# Side-chain replacements in a minibinder against a YbaB/EbfC family protein

The target was a YbaB/EbfC family nucleoid-associated protein from Nonomuraea typhae.

Target sequence: MAAVTGGFLDALSGIQDEVAQVVGRGSGADGHVTVAFSESAGVHELVIGVQAMRLGSERLAEAVTVAVEEARQDLRQKVAALITESMGDVSRLEETIDRVSTKAEEALARSMRNATDLTDRL

Starting binder: SLNALVDILIDTLKMVRKTEKGIKILERWIKEGILDPKTLKKAKKKLEKILEKYVKAAGELMKMIKKIMNS

Computed backbone of the complex, before any changes:
Amino acid sequence: MAAVTGGFLDALSGIQDEVAQVVGRGSGADGHVTVAFSESAGVHELVIGVQAMRLGSERLAEAVTVAVEEARQDLRQKVAALITESMGDVSRLEETIDRVSTKAEEALARSMRNATDLTDRL
Amino acid sequence: SLNALVDILIDTLKMVRKTEKGIKILERWIKEGILDPKTLKKAKKKLEKILEKYVKAAGELMKMIKKIMNS
């Protein structure tokens, strides 16, 4: 197995697993509606305060919609920061992928030579 | 031995699956506008080329195994 390539692919999967745990938060109605959002749980921890209940159904629905959209944007920003921190800058990513590609080709060639040698011995 | 050849095939197929997963993760990040999309597309294209090579190698390994099993 190509250890360098496998390690990089495992790192991508690990970053995506961390993404699933990130929580975005949003508010509406001057903070009287709050909500949390995550990839794993979706919308959760929705709190509608007494002052928000006085808005009536239409204004309350708008406030909830605003809070959820803010939570989604907060989540997106936190996820982007997490991925950027984990991946480094753009030039390092390109260098890493080139190195991973080269190492994958080398490892695969070695495996296929081993396979040919085993076949020849049989 | 045949077992050693099968082990090489199993490892190759594991790399196929890992590479496919990596490609799907990069596709998600491109779609969501995370990081520079040109860089992510380049990374995805390189993983696709790696995937192609592993799939071809898996095919060759299966042919080698079939040849031994039929001899």
């Amino acid at each position: 197995m190509a250890a360098v390539t496998g390690g990089f692919l495992d790192a991508l999967s690990g970053i995506q697993d961390e993404v699933a745990q990130v929580v975005g938060r949003g508010s509406g109605a001057d903070g009287h509606v709050t909500v949390a959002f995550s990839e794993s749980a979706g919308v959760h921890e929705l709190v509608i305060g007494v002052q928000a209940m006085r808005l009536g159904s239409e204004r309350l629905a708008e406030a909830v919609t605003v809070a959820v959209e803010e939570a989604r944007q907060d989540l997106r920003q936190k996820v982007a920061a997490l991925i950027t921190e984990s991946m480094g800058d753009v030039s390092r990513l390109e260098e890493t992928i080139d190195r991973v590609s080269t190492k994958a080709e080398e490892a695969l060639a070695r495996s296929m030579r081993n396979a040919t040698d085993l076949t020849d011995r049989l | 031995s045949l077992n050693a050849l099968v082990d090489i095939l199993i490892d190759t197929l594991k790399m196929v699956r890992k590479t496919e997963k990596g490609i799907k993760i990069l596709e998600r990040w491109i779609k969501e506008g995370i990081l520079d999309p040109k860089t992510l597309k380049k990374a995805k294209k390189k993983l696709e080329k790696i995937l192609e090579k592993y799939v071809k190698a898996a095919g060759e390994l299966m042919k080698m195994i079939k040849k031994i099993m039929n001899s």

Every structure and binding outcome described here was predicted by computation, and none was measured.

## Round 1: I50L

I50, in the binder's second helix, lay against target S101 and A104. In the I50L variant, predicted recognition of the target was better, and this design became the parent for the next round. Leucine touched the same two residues, while nearby binder L47 gained contact with target I97. Leucine branches farther from the backbone than isoleucine and favors helices more, which may have improved the fit.

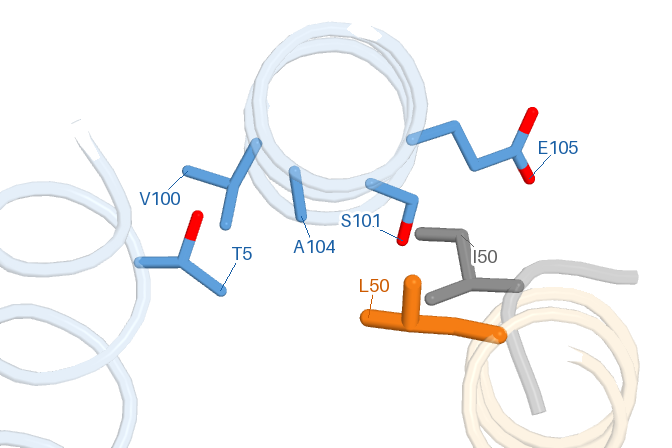
I50L near target S101 and A104, with the old side chain gray, the new one orange and target residues blue. Throughout, dashed lines are the polar contacts of just the one model drawn; the text counts only contacts that most of the models share.

## Round 2: I8M, L35G and L50I

In the binder, first-helix I8 touched target A115, loop residue L35 touched target I83 and V90, and L50 covered target S101 and A104. The variant was predicted to bind far more loosely than the parent and was dropped. It could not be placed reliably on the target. Removing a hydrophobic loop side chain and undoing round 1 may both have hurt, but the three effects could not be separated.

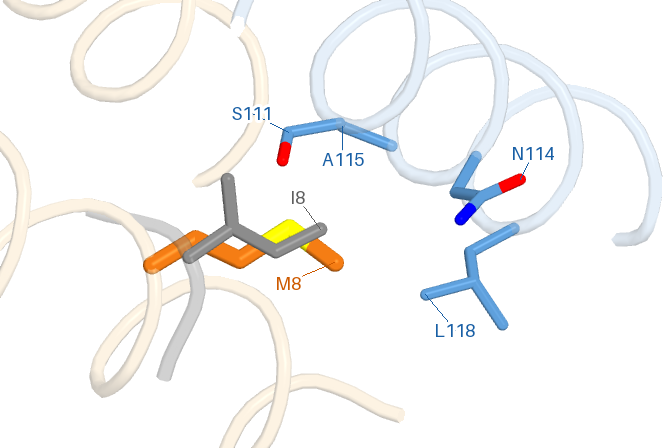
I8M with target S111, N114, A115 and L118.

## Round 3: L47M

Binder L47, in the second helix, bridged target L9 and I97. The predicted affinity with L47M trailed that of the parent, so leucine stayed. Methionine reached only I97. Its flexible, unbranched chain probably filled this hydrophobic space less well.

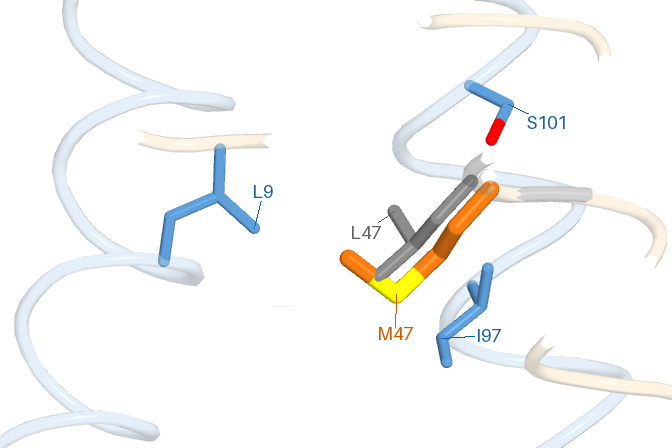
L47M with target L9, I97 and S101.

## Round 4: L50N

Binder L50 rested on target S101 and A104. With L50N, modelled recognition was poorer, and the parent stood. Asparagine formed a hydrogen bond to S101 but lost A104. A polar group must shed water to enter an interface, and the new bond apparently did not repay that cost and the lost packing.

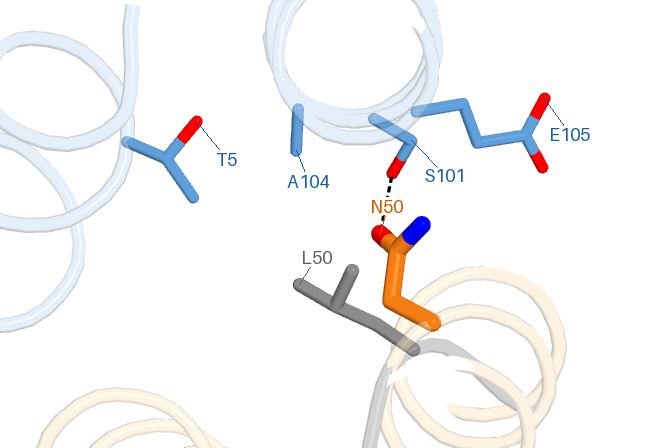
L50N with target S101, A104 and E105.

## Round 5: I34L

I34, in the loop between the binder's helices, touched target V79. The I34L variant was expected to bind on par with the parent and was not adopted. Leucine kept the V79 contact, suggesting that either branching pattern suited this spot.

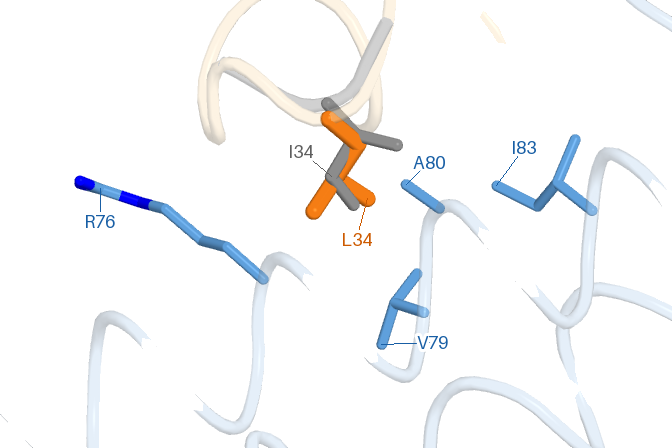
I34L with target R76, V79, A80 and I83.

## Round 6: T39Q

Binder T39, early in the second helix, contacted target V90 and E94. The computed affinity with T39Q roughly equaled that of the parent, which was retained. Glutamine kept only V90, so threonine's contact with E94 probably contributed little.

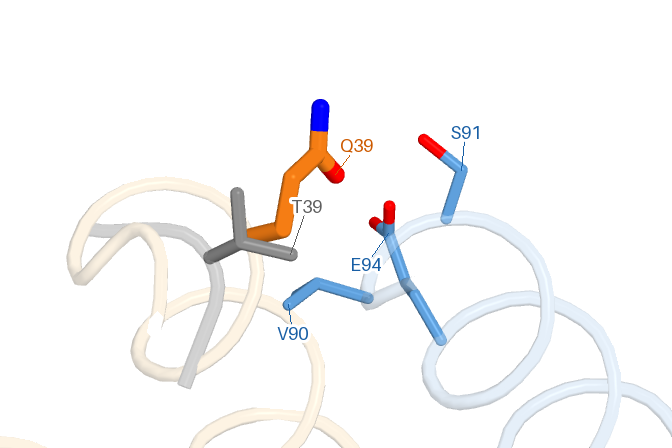
T39Q with target V90, S91 and E94.

## Round 7: E32L

Binder E32, at the end of the first helix, sat close to another negative charge, target E39. In the E32L variant, predicted recognition improved, making it the new parent. Leucine packed against E39, and its backbone formed a hydrogen bond to target R76. Removing the repulsion probably let this end of the binder settle against the target.

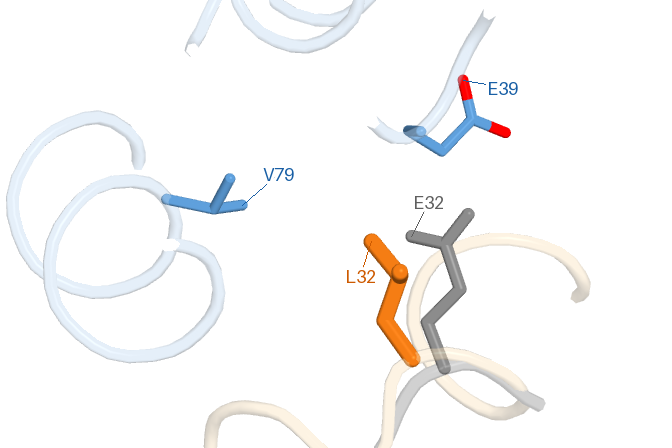
E32L with target E39 and V79.

## Round 8: I25M, I34F and K42E

Binder I25, in the first helix, touched target L12, S13 and Q16. Binder I34 met target R76 and V79, and second-helix K42 grazed target E94. Binding was predicted to be much looser, and the set was discarded. M25 lost S13, F34 additionally reached target V19, and E42 put a negative charge beside E94. Repulsion was a plausible cause, although no replacement was tested alone.

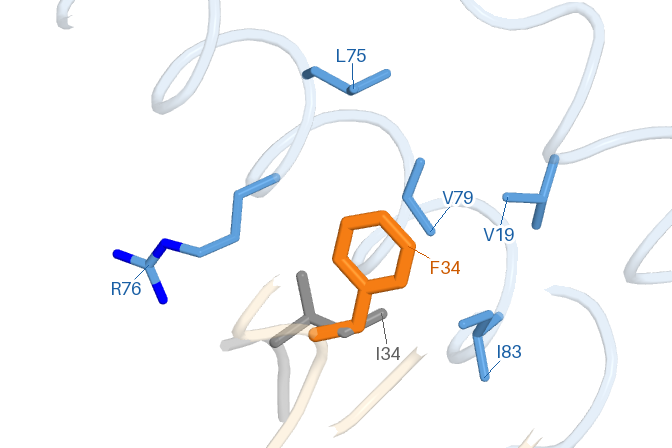
I34F with target V19, L75, R76, V79 and I83.

## Round 9: I25V, W29Y and L32F

Along the binder's first helix, I25 touched target L12, S13 and Q16, and L32 touched target E39. Between them, W29 contacted target L12, I15, I83 and L93 and hydrogen-bonded to Q16. The predicted affinity fell far below that of the parent, which stayed.

Y29 retained only I15 and I83, V25 lost S13, and F32 reached target L75 but lacked the backbone bond to R76. Tryptophan's broad ring had joined distant stretches of the target sequence, so its loss may have mattered, though the blame could have been shared.

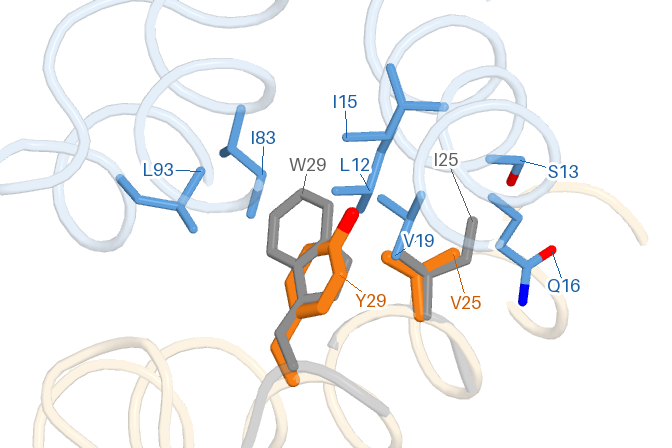
W29Y and I25V with target L12, S13, I15, Q16, I83 and L93.

## Round 10: L26F

Binder L26, in the first helix, only brushed target I97. With L26F, predicted recognition was essentially unchanged, and leucine was kept. Phenylalanine packed on target L12, L93 and I97, but binder W29 lost L93 as neighboring contacts shifted. The ring seemed to redistribute packing without a net benefit.

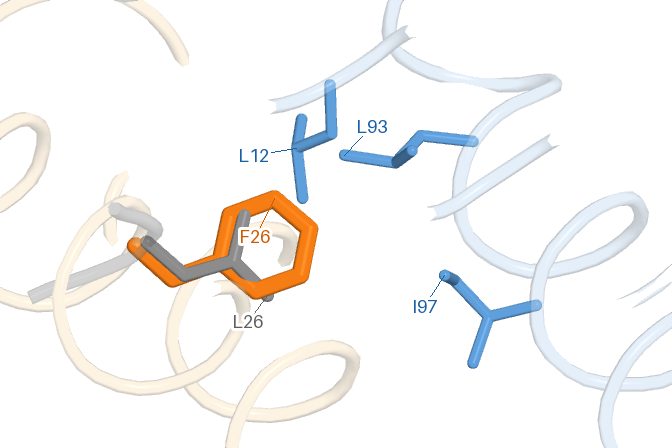
L26F with target L12, L93 and I97.

## Round 11: M15E

Binder M15, midway along the first helix, lay on target T5 and G6. The M15E variant was modelled as binding about as tightly as the parent and was not carried forward. Glutamate traded that packing for a hydrogen bond to T5, apparently an even exchange.

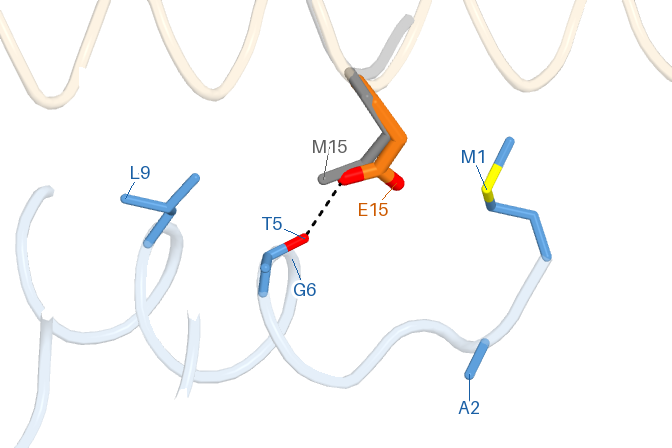
M15E with target T5, G6 and L9.

## Round 12: T39M

Binder T39 again started against target V90 and E94. The expected affinity with T39M matched that of the parent, so threonine remained. Methionine touched target L93 and E94, while binder W29 lost L93. Together with round 6, this suggested a tolerant position.

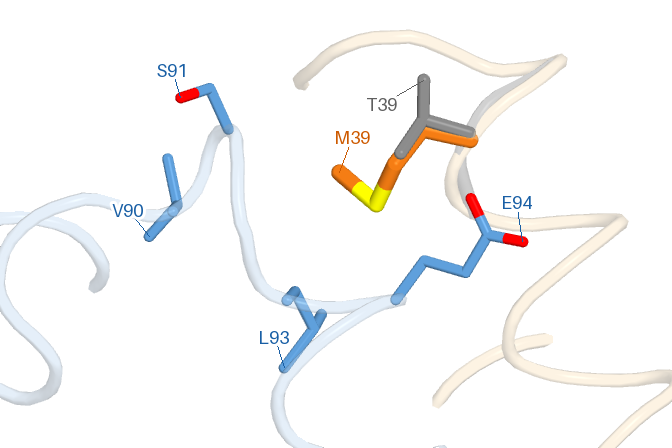
T39M with target V90, L93 and E94.

## Round 13: T12I, L50Q and K53E

Binder T12, in the first helix, had marginal contact with target L108. In the second helix, L50 covered target S101 and A104, and K53 formed a salt bridge with target E105. Predicted recognition was poorer, and the parent was unchanged.

I12 packed on target M1 and L108, Q50 exchanged its packing for a hydrogen bond to S101, and E53 faced E105 with a like charge. The last two changes echoed rounds 4 and 8, and either could have contributed.

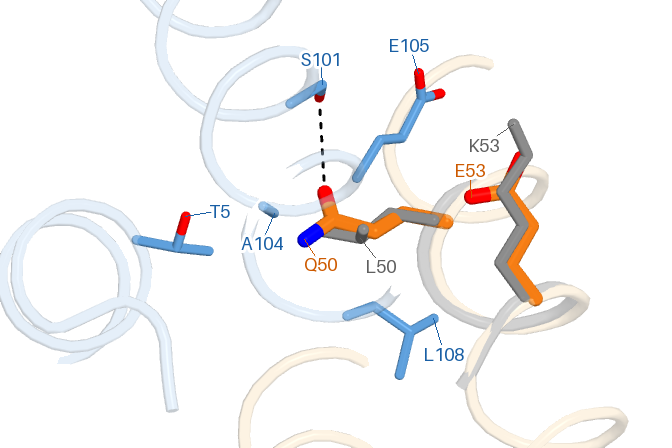
L50Q and K53E with target S101, A104, E105 and L108.

## Round 14: L5K, E60R and I68T

Near the binder's termini, L5 touched target A115 and L118, and I68 touched target L122. Second-helix E60 skimmed target M112. The variant was predicted to bind more loosely and was set aside. K5 kept A115 and hydrogen-bonded to target T119 but lost L118. R60 packed on M112, and T68 made no lasting contact. Losing hydrophobic cover on two target leucines may have outweighed the additions.

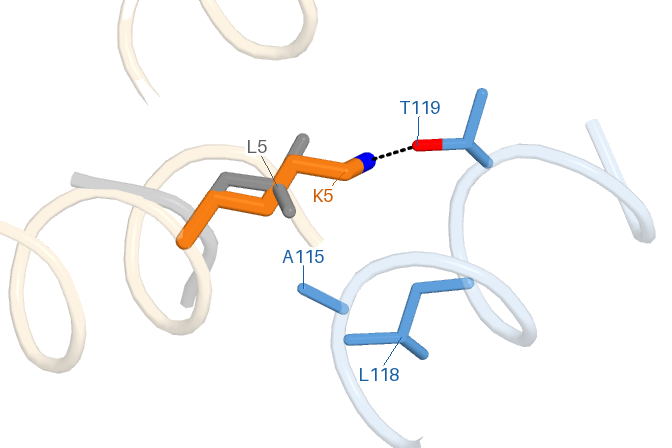
L5K with target A115, L118 and T119.

## Round 15: K18H, I34M and K46H

Binder K18, in the first helix, touched target L9 and paired with D10. Binder I34 met target R76 and V79, and second-helix K46 formed a salt bridge with target D98. The computed affinity trailed that of the parent, which was kept.

M34 preserved its contacts, H18 kept L9, and H46 touched D98 and hydrogen-bonded to target E94. Both salt bridges disappeared, as did the one from binder K53 to target E105. Histidine is mostly uncharged at neutral pH, so weaker attraction to this acidic surface was one possible explanation.

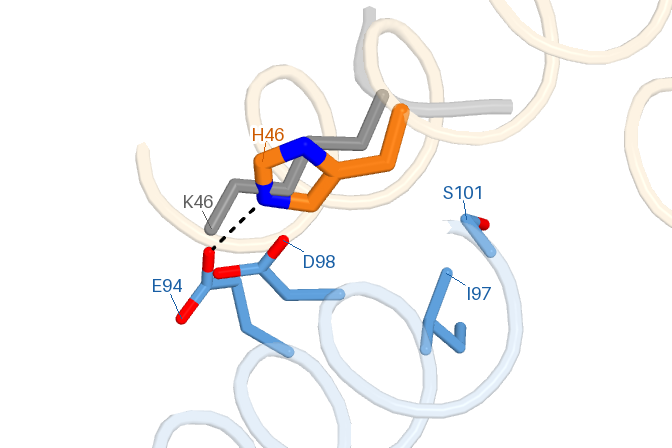
K46H with target E94, I97 and D98.

## Round 16: I25G

Binder I25 packed against target L12, S13 and Q16. In the I25G variant, modelled recognition was poorer, so isoleucine stayed. Glycine hardly reached Q16, and binder M15 and K18 also lost packing on the target. Removing the side chain probably left a gap and loosened the first helix.

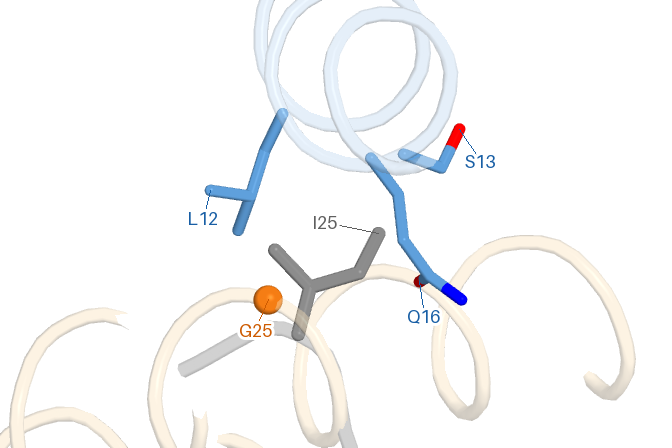
I25G with target L12, S13 and Q16.

## Round 17: A4M, I8A and L50G

Binder A4, near the start of the first helix, grazed target L118. Binder I8 touched target A115, and L50 covered target S101 and A104. Binding was expected to be far looser, and the variant was dropped. Neither M4 nor A8 held a stable contact, and G50 only brushed target E105. Packing was stripped from both helices, which probably explained the combined loss.

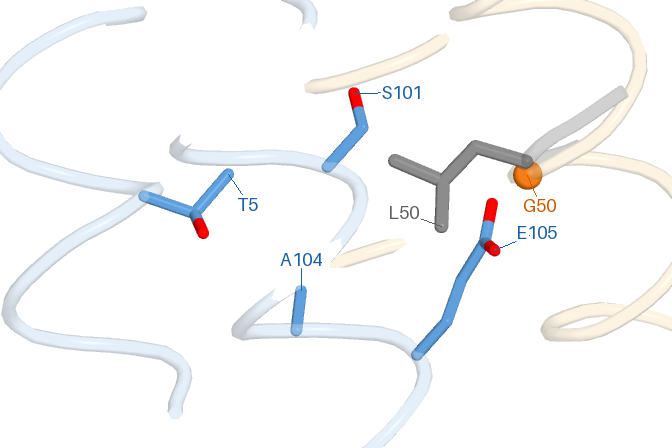
L50G with target S101, A104 and E105.

## Round 18: D11W, K53H and M64Y

Binder D11, in the first helix, had no consistent target partner. In the second helix, K53 paired with target E105 and M64 touched target A115. The predicted affinity was below that of the parent, which remained in place.

W11 reached target A2, while Y64 kept A115, added T119 and hydrogen-bonded to T116. H53 replaced the salt bridge with a hydrogen bond. The lost charge pair or the added bulk may have cost more than the new contacts supplied.

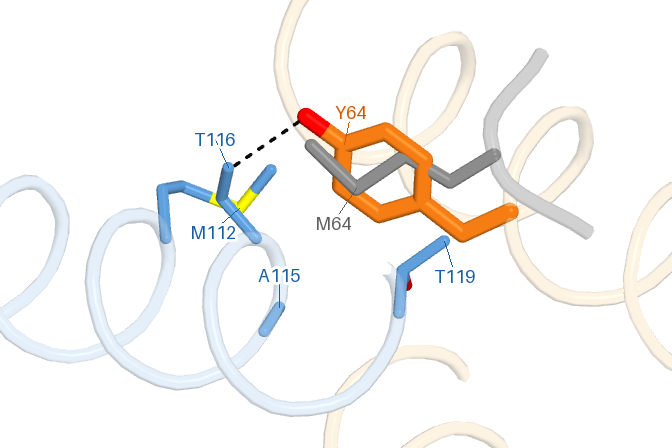
M64Y with target M112, A115, T116 and T119.

## Round 19: K18P, I34V and I68V

Binder K18 touched target L9 and formed a salt bridge with D10. Binder I34 met target R76 and V79, and I68 met target L122. Predicted recognition was better, and all three replacements were carried forward.

P18 kept L9 without the salt bridge, V34 added target A80, and V68 kept L122. Binder L26 and E60 also gained packing on target I97 and M112, respectively. Proline usually disturbs a helix and might have adjusted its path, but the contacts did not clearly explain the gain or assign it to one replacement. The D10 bridge appeared dispensable in this combination.

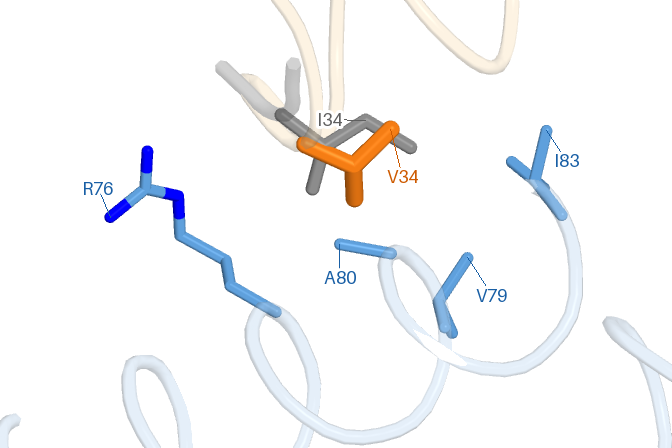
I34V with target R76, V79, A80 and I83.

## The final design

The round 19 variant was the best overall, carrying K18P, E32L, I34V, I50L and I68V. It had a confidently modelled interface and was predicted to bind far better than the starting design.

Final binder: SLNALVDILIDTLKMVRPTEKGIKILERWIKLGVLDPKTLKKAKKKLEKLLEKYVKAAGELMKMIKKVMNS

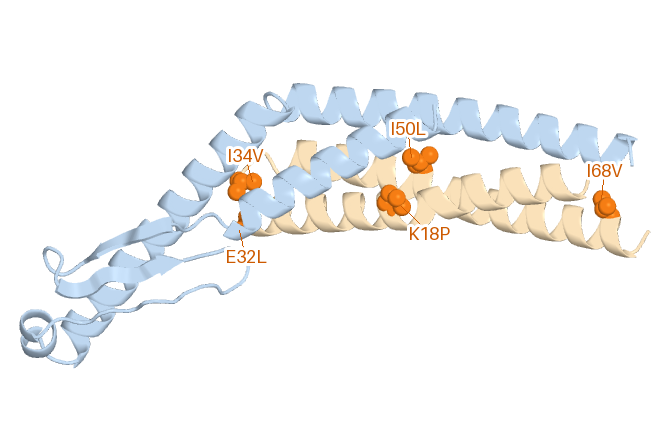
The final complex, with the target pale blue, the binder pale orange and side chains that differ from the start shown as orange spheres.

## What the predictions favored

The predictions favored a long strip of hydrophobic packing. Single replacements supported binder I25 against target L12, S13 and Q16, binder L47 against target I97, and binder L50 over target S101 and A104. They also favored leucine over glutamate at binder position 32, beside target E39.

Evidence from combined replacements was less direct. It favored keeping binder W29 among target L12, I15, I83 and L93, and aliphatic side chains at loop positions 34 and 35 against target V79, I83 and V90. It likewise supported hydrophobic residues at binder positions 5, 8 and 68, facing target A115, L118 and L122, and lysines at 46 and 53, facing target D98 and E105. Binder positions 15, 26 and 39 tolerated the alternatives tried.

The predictions argued against placing acidic side chains beside target glutamates, putting glycine at packing positions, and trading the leucine at binder position 50 for a polar hydrogen-bonding residue. Extra contacts from larger side chains did not by themselves improve predicted binding.